# Editing a minibinder against a Nonomuraea CBM-cenC domain-containing protein

The target is a CBM-cenC domain-containing protein from Nonomuraea, possibly a single domain of it.

Target sequence: MSYLRNPSFEAPDIAPWTRMNQAAAVQYKIWGTSDARSGGAVLVMSTSQMEGSVCQDFTATGPPPSISCFAWVRSASQSPVKGALAIWDLGANRSVAARFTATPEWRLVTCTMDTAGSGPRQIRIEFYLRTTNHELWIDSVNAF

Starting binder: GNSDDDRGRYFKVRIKIYKNTENKKMLADGVFSFKDEEQLDKFVELLREDVKKEPGVTMEAERL

Co-folded model of the target and the binder:
Amino acid sequence: MSYLRNPSFEAPDIAPWTRMNQAAAVQYKIWGTSDARSGGAVLVMSTSQMEGSVCQDFTATGPPPSISCFAWVRSASQSPVKGALAIWDLGANRSVAARFTATPEWRLVTCTMDTAGSGPRQIRIEFYLRTTNHELWIDSVNAF
Amino acid sequence: GNSDDDRGRYFKVRIKIYKNTENKKMLADGVFSFKDEEQLDKFVELLREDVKKEPGVTMEAERL
Repeated sequence: MSYLRNPSFEAPDIAPWTRMNQAAAVQYKIWGTSDARSGGAVLVMSTSQMEGSVCQDFTATGPPPSISCFAWVRSASQSPVKGALAIWDLGANRSVAARFTATPEWRLVTCTMDTAGSGPRQIRIEFYLRTTNHELWIDSVNAF
Repeated sequence: GNSDDDRGRYFKVRIKIYKNTENKKMLADGVFSFKDEEQLDKFVELLREDVKKEPGVTMEAERL
């Protein structure tokens, strides 16, 4: 079972996903396309400033000592888009990230963070862009 | 390998995901590691459910 809401971007907007880092520099849209990896829509995002991001927060309550995430990414065009899929433990102010280079073909990205303790953890799943002014497509995000 | 680095032992799976076309276009090919076997099991389960949504795609998972 995945913690994420709106994980395939089928809702008319990105909620509960939100812009976070460099938020004013981040542009996004939900885009209906037959080129979606699954369903009929993808999240499209770009940033005019390095490390512009979108994220979703949730509370993890399960006993496993780690949080894992996977997602499918591609670039909108032949221009590659570098980015990162990050997991934060907000209470511990710790993160791990998996860097990727998106091309016009859908590729799987995964990230796993070991967490400590036994209580609820406040977790953030965040996509950062390291290439400015080019669009990344995201679909089918899972966190567990 | 380095046994000191293996003290926390990892559960590993090789995942290949490809289109069932003549060229067998690869969508994913990698080895994924987890400290917790339950986490590996969930990864594979959720990924198979995700891949099932796309017709004409095959997923292979090999525990290492």

All structures and binding outcomes here are computed predictions, not measurements.

## Phe34→Gly

Phe34, in the binder's second strand, grazes target Ser68 and Thr112. Is glycine here bad news for binding?

Yes, predicted binding falls below that of the template, the best design so far. Gly34 makes no lasting target contact, and its flexibility may unsettle the strand.

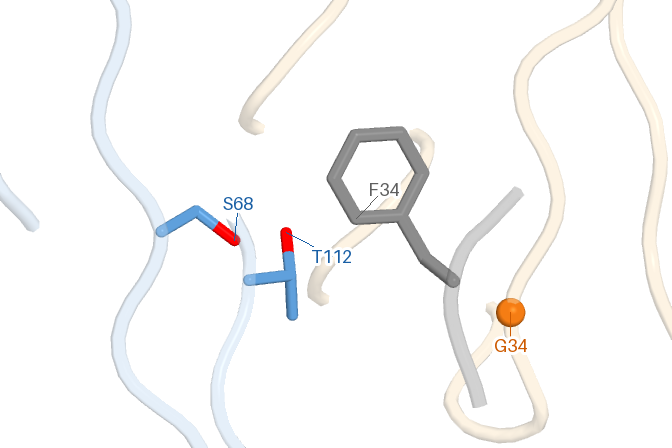
Phe34→Gly beside target Ser68 and Thr112, with the old side chain gray, the new orange and target residues blue. Dashes in these pictures mark polar contacts in a single prediction; the text follows the consensus of the predictions, so the two can differ.

## Val51→Leu

Val51, in the binder's helix, brushes target Arg37. Does a leucine candidate lose or gain affinity?

It loses predicted affinity. Leu51 reaches target Trp72 and binder Lys35 meets target Pro65, but binder Phe43 leaves target Thr110. The longer side chain may shift how the helix sits.

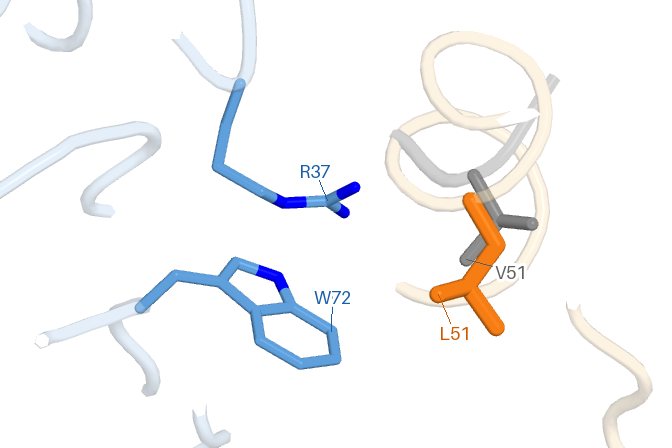
Val51→Leu with target Arg37 and Trp72.

## Phe43→Leu

The binder's helical Phe43 rests against target Phe70, Thr110 and Phe144. Is the leucine version a better binder than the template?

No, it is predicted to be poorer. Leu43 keeps only Phe144, and binder Asp50 loses its hydrogen bond to target Ser140, although binder Leu27 gains a backbone hydrogen bond with target Leu108. Leucine probably covers this aromatic patch less fully than a ring.

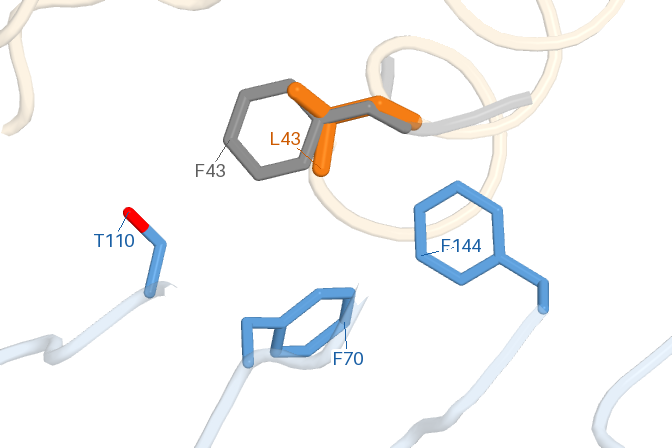
Phe43→Leu with target Phe70, Thr110 and Phe144.

## Phe34→Leu

The binder's strand residue Phe34 only skims target Ser68 and Thr112. How would leucine change engagement?

It weakens modelled engagement, even though Leu34 settles against Thr112, binder Lys19 forms a salt bridge with target Glu105, and binder Asp50 adds a backbone hydrogen bond to target Arg37. These gains do not explain the decline. Since glycine also fares worse, the ring may support the binder's own fold.

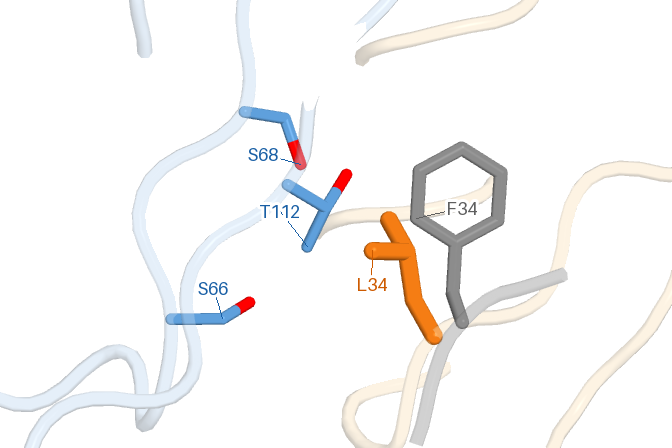
Phe34→Leu with target Ser66, Ser68 and Thr112.

## Phe43→Ala

From the binder's helix, Phe43 spans target Phe70, Thr110 and Phe144. What does alanine do to the interaction?

It greatly loosens the predicted interaction, and no reliable bound arrangement emerges. Alanine removes more nonpolar surface than leucine and costs more, suggesting that the ring is an anchor.

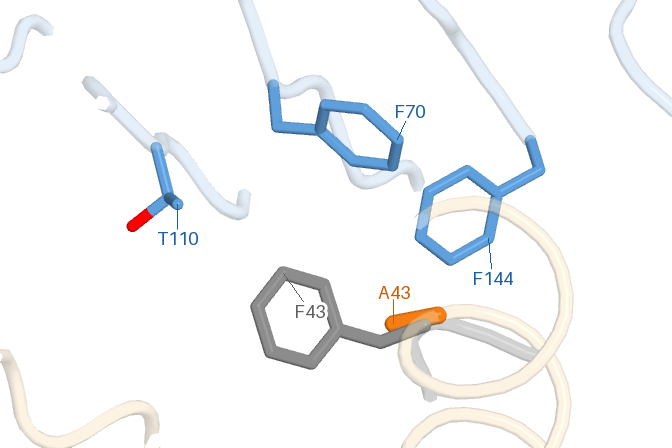
Phe43→Ala laid onto the template's pose, with target Phe70, Thr110 and Phe144.

## Leu47→Tyr

Leu47, in the binder's helix, nestles against target Phe70 and Leu108. Is tyrosine bad news for binding?

Yes, predicted binding is far worse, and the candidate's placement is uncertain. This nonpolar spot may have no room for a rigid ring or no partner for its hydroxyl.

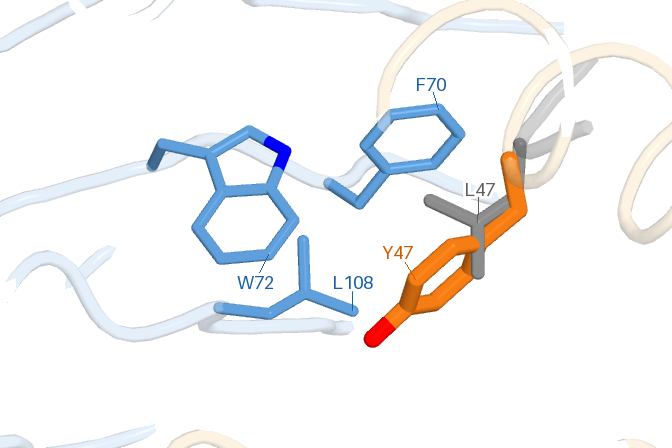
Leu47→Tyr with target Phe70, Trp72 and Leu108.

## Ile17→Thr, Lys25→Phe and Leu46→Gln

In the binder, first-strand Ile17 touches target Trp72, loop Lys25 forms a salt bridge with target Glu105, and helical Leu46 meets target Phe70 and Phe144. With threonine, phenylalanine and glutamine respectively, is affinity lost or gained?

Predicted affinity drops sharply, leaving no dependable pose. Two nonpolar side chains turn polar and a charge disappears, but this candidate cannot separate their effects.

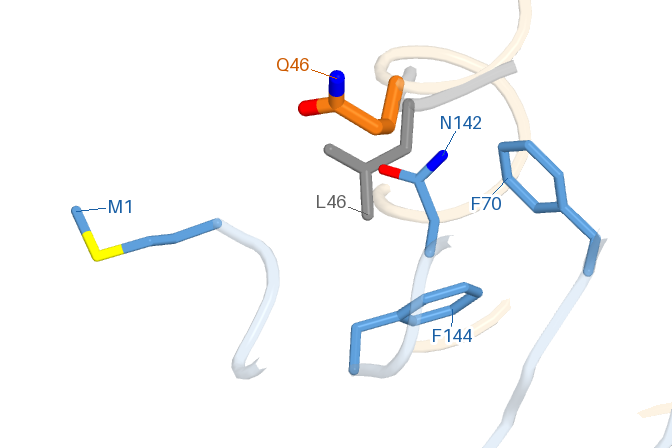
Leu46→Gln from this candidate, laid onto the template's pose, with target Met1, Phe70, Asn142 and Phe144.

## Phe32→Tyr, Phe34→Leu and Glu54→Leu

On the binder's second strand, Phe32 lies against target Thr110 and Phe34 grazes target Ser68 and Thr112; its loop residue Glu54 pairs with target Arg37. Do tyrosine and two leucines make a better binder?

No, they make a far poorer one in the prediction, with no trustworthy pose. Phe34→Leu alone costs less, so the other edits probably add to the damage, perhaps through the lost salt bridge.

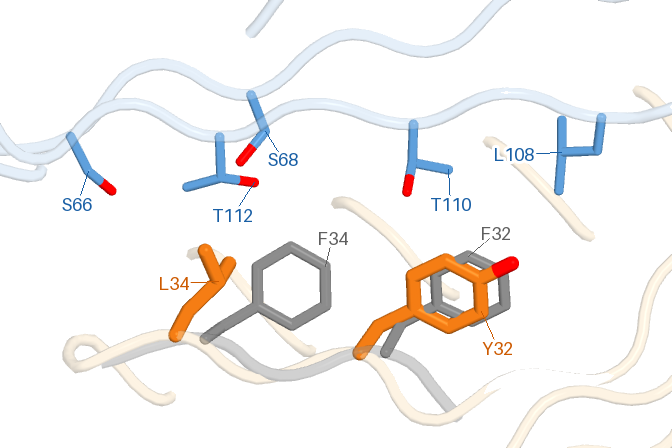
Phe32→Tyr and Phe34→Leu with target Ser66, Ser68, Leu108, Thr110 and Thr112.

## Lys53→Pro

Lys53, ending the binder's helix, leans on target Ser38. How would proline change engagement?

Predicted engagement is about unchanged, so the template stays. Pro53 has no persistent target contact, suggesting that touching Ser38 is dispensable and that the helix end tolerates proline.

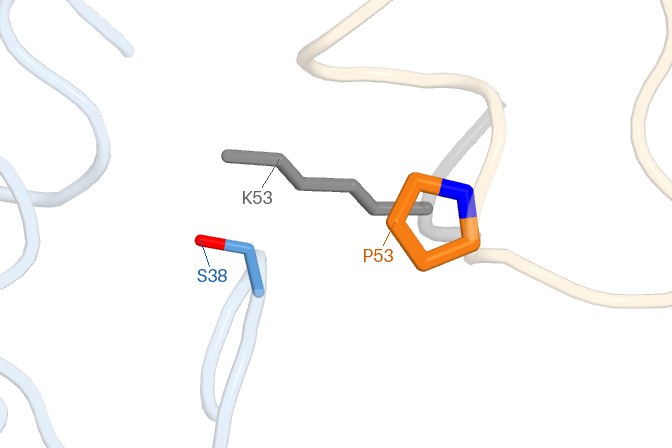
Lys53→Pro with target Ser38.

## Ile17→Leu, Leu27→Lys and Leu47→Val

The binder's strand residues Ile17 and Leu27 touch target Trp72, while its helical Leu47 meets target Phe70 and Leu108. What do leucine, lysine and valine, respectively, do to the interaction?

They loosen the computed interaction greatly. Leu17 keeps Trp72, Lys27 loses it, and Val47 retains only Phe70. Binder Phe43 picks up Leu108, while binder Asp50 leaves Phe70. Thinner nonpolar coverage is a plausible cause, though no single edit can be blamed.

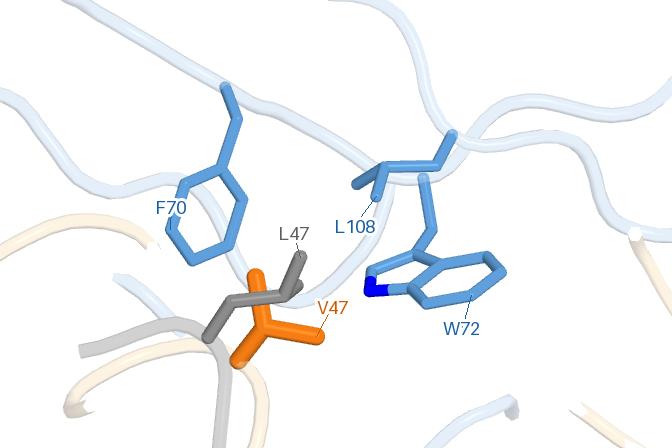
Leu47→Val with target Phe70, Trp72 and Leu108.

## Leu46→Phe

The binder's helical Leu46 sits against target Phe70 and Phe144. Is phenylalanine bad news for binding?

It is neither good nor bad in the prediction, and the edit is not kept. Phe46 retains both partners and adds target Met1 and Ser2, while binder Asp36 meets target Pro64. Extra contacts need not bring a benefit.

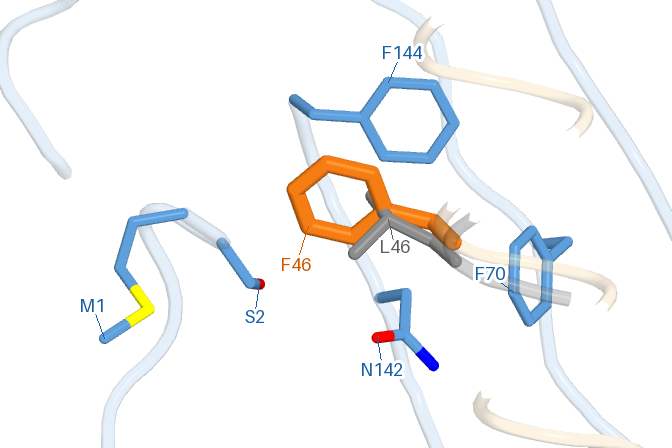
Leu46→Phe with target Met1, Ser2, Phe70, Asn142 and Phe144.

## Leu46→Gln

Binder Leu46 offers target Phe70 and Phe144 a nonpolar surface. Does a candidate with only glutamine substituted here lose or gain affinity?

It loses predicted affinity. Gln46 still touches both rings, and binder Glu54 settles against target Arg37. The likely cost is stripping water from a polar amide to place it against aromatic surfaces.

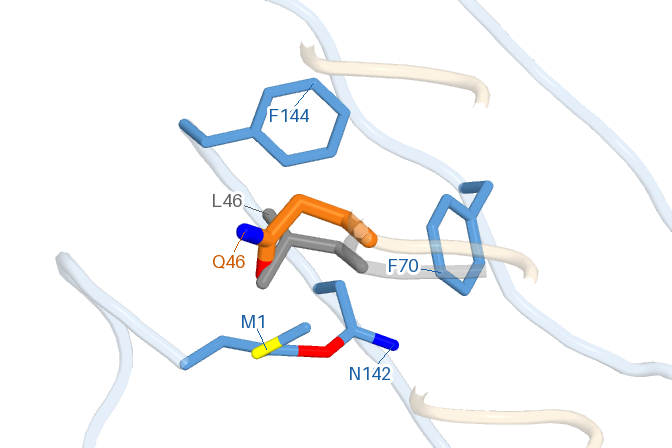
Leu46→Gln with target Met1, Phe70, Asn142 and Phe144.

## Leu46→Val

Valine shortens binder Leu46, the helix residue facing target Phe70 and Phe144. Is this version a better binder?

Yes, it is predicted to be better and becomes the template. Val46 holds both rings and adds target Asn142, although binder Gln39 stops pressing on Phe144 and binder Asp50 loses its hydrogen bond to target Ser140. A compact nonpolar side chain may seat the helix more comfortably.

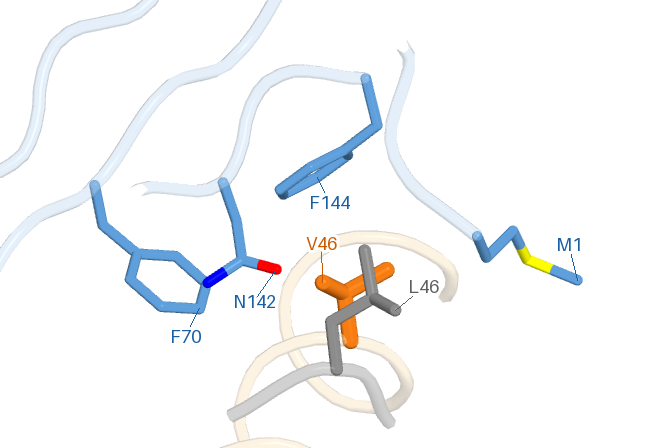
Leu46→Val with target Met1, Phe70, Asn142 and Phe144.

## Gly1→Asn, Glu54→Asp and Val57→Leu

The binder's terminal Gly1 and third-strand Val57 lack lasting target contacts, while its loop Glu54 lies against target Arg37 in a salt bridge. How would these three edits change engagement?

They strengthen predicted engagement, and all enter the template. Asn1 grazes target Thr110, and Asp54 and Leu57 brush Arg37. Binder Arg9 gains a hydrogen bond to the backbone of target Thr112 and a salt bridge with target Asp114. The benefit may be indirect and cannot be assigned to one edit.

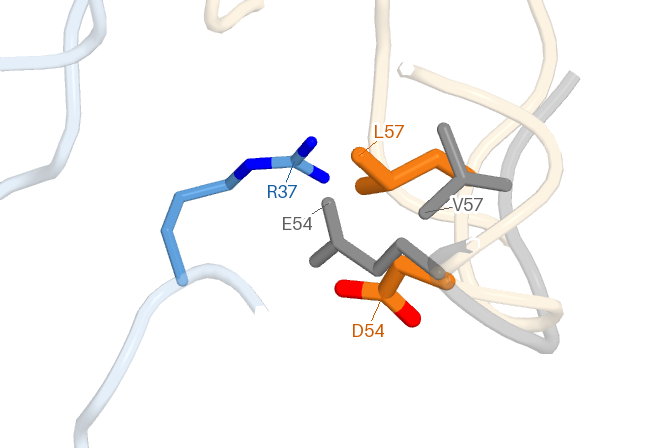
Glu54→Asp and Val57→Leu with target Arg37.

## Asp50→Asn

The binder's helical Asp50 makes a salt bridge and a backbone hydrogen bond with target Arg37, touches target Phe70 and hydrogen-bonds to target Trp72. What does asparagine do to the interaction?

Nothing notable; the predicted interaction holds, and the template keeps aspartate. Asn50 loses Arg37, retains Phe70 and Trp72, and hydrogen-bonds to target Ser140, while binder Asp54 moves against Arg37. Hydrogen bonding may matter more here than charge.

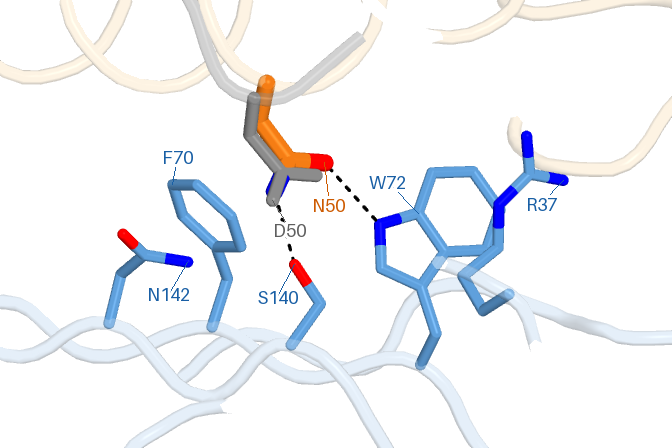
Asp50→Asn with target Arg37, Phe70, Trp72, Ser140 and Asn142.

## Phe32→Tyr

Phe32, on the binder's second strand, covers target Thr110. Is tyrosine alone bad news for binding?

No, predicted binding is about level, and the template stays. Tyr32 still covers Thr110, though binder Arg9 loses its links to target Thr112 and Asp114. Either ring seems adequate, and those links may be dispensable.

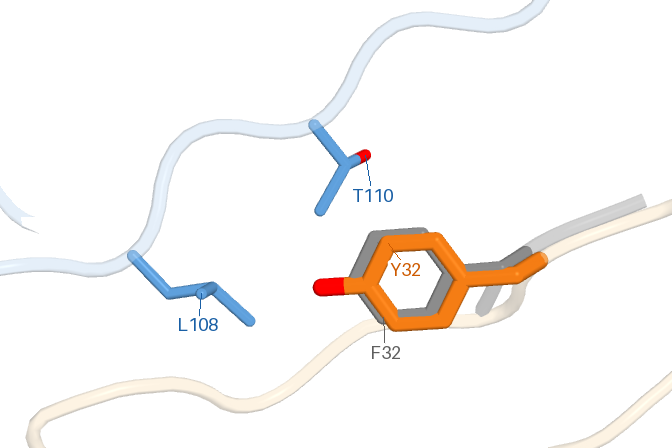
Phe32→Tyr with target Leu108 and Thr110.

## Asp36→Tyr

Asp36, in a binder loop, just reaches target Pro64. Does a tyrosine candidate lose or gain affinity?

It gains predicted affinity and becomes the template. Tyr36 lies across target Pro64, Pro65 and Ser66, and binder Lys42 hydrogen-bonds to the backbone of target Pro63. Aromatic rings stack well on prolines, which probably outweighs binder Asp50 losing its bonds to target Arg37.

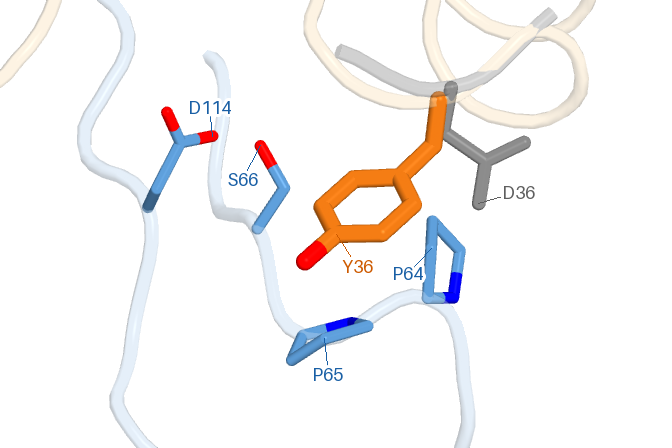
Asp36→Tyr with target Pro64, Pro65, Ser66 and Asp114.

## What this target wants from a binder

The best design carries Gly1→Asn, Asp36→Tyr, Leu46→Val, Glu54→Asp and Val57→Leu. It is predicted to bind far better than the start, with a confidently modelled interface.

Final binder: NNSDDDRGRYFKVRIKIYKNTENKKMLADGVFSFKYEEQLDKFVEVLREDVKKDPGLTMEAERL

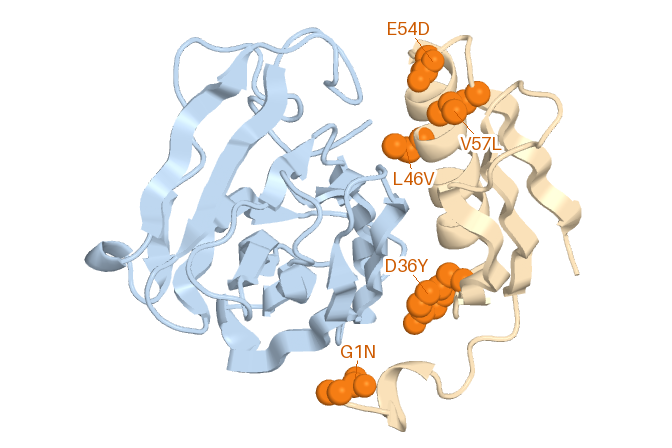
The final complex, with the target pale blue, the binder pale orange and side chains that differ from the start as orange spheres.

The predictions favor a nonpolar helix face over target Phe70, Leu108, Thr110 and Phe144: phenylalanine at binder position 43, compact valine at 46 and leucine at 47. They also favor tyrosine at 36 against the target's prolines, either tested ring at 32, and phenylalanine at 34 despite its light contact. Binder Ile17 and Leu27 cover target Trp72, though neither is tested alone.

Polar contacts surround this core. Binder position 50 accepts aspartate or asparagine to hydrogen-bond with target Trp72, and binder Gln39 bonds to target Ser68 and the Phe144 backbone. Salt bridges join binder Lys19 and Lys25 to target Glu105, binder Arg9 to target Asp114, and binder Asp54 to target Arg37.

In the binder, the predictions disfavor shrinking Phe34 or Phe43, placing polar glutamine at 46, and adding bulk with tyrosine at 47 or leucine at 51.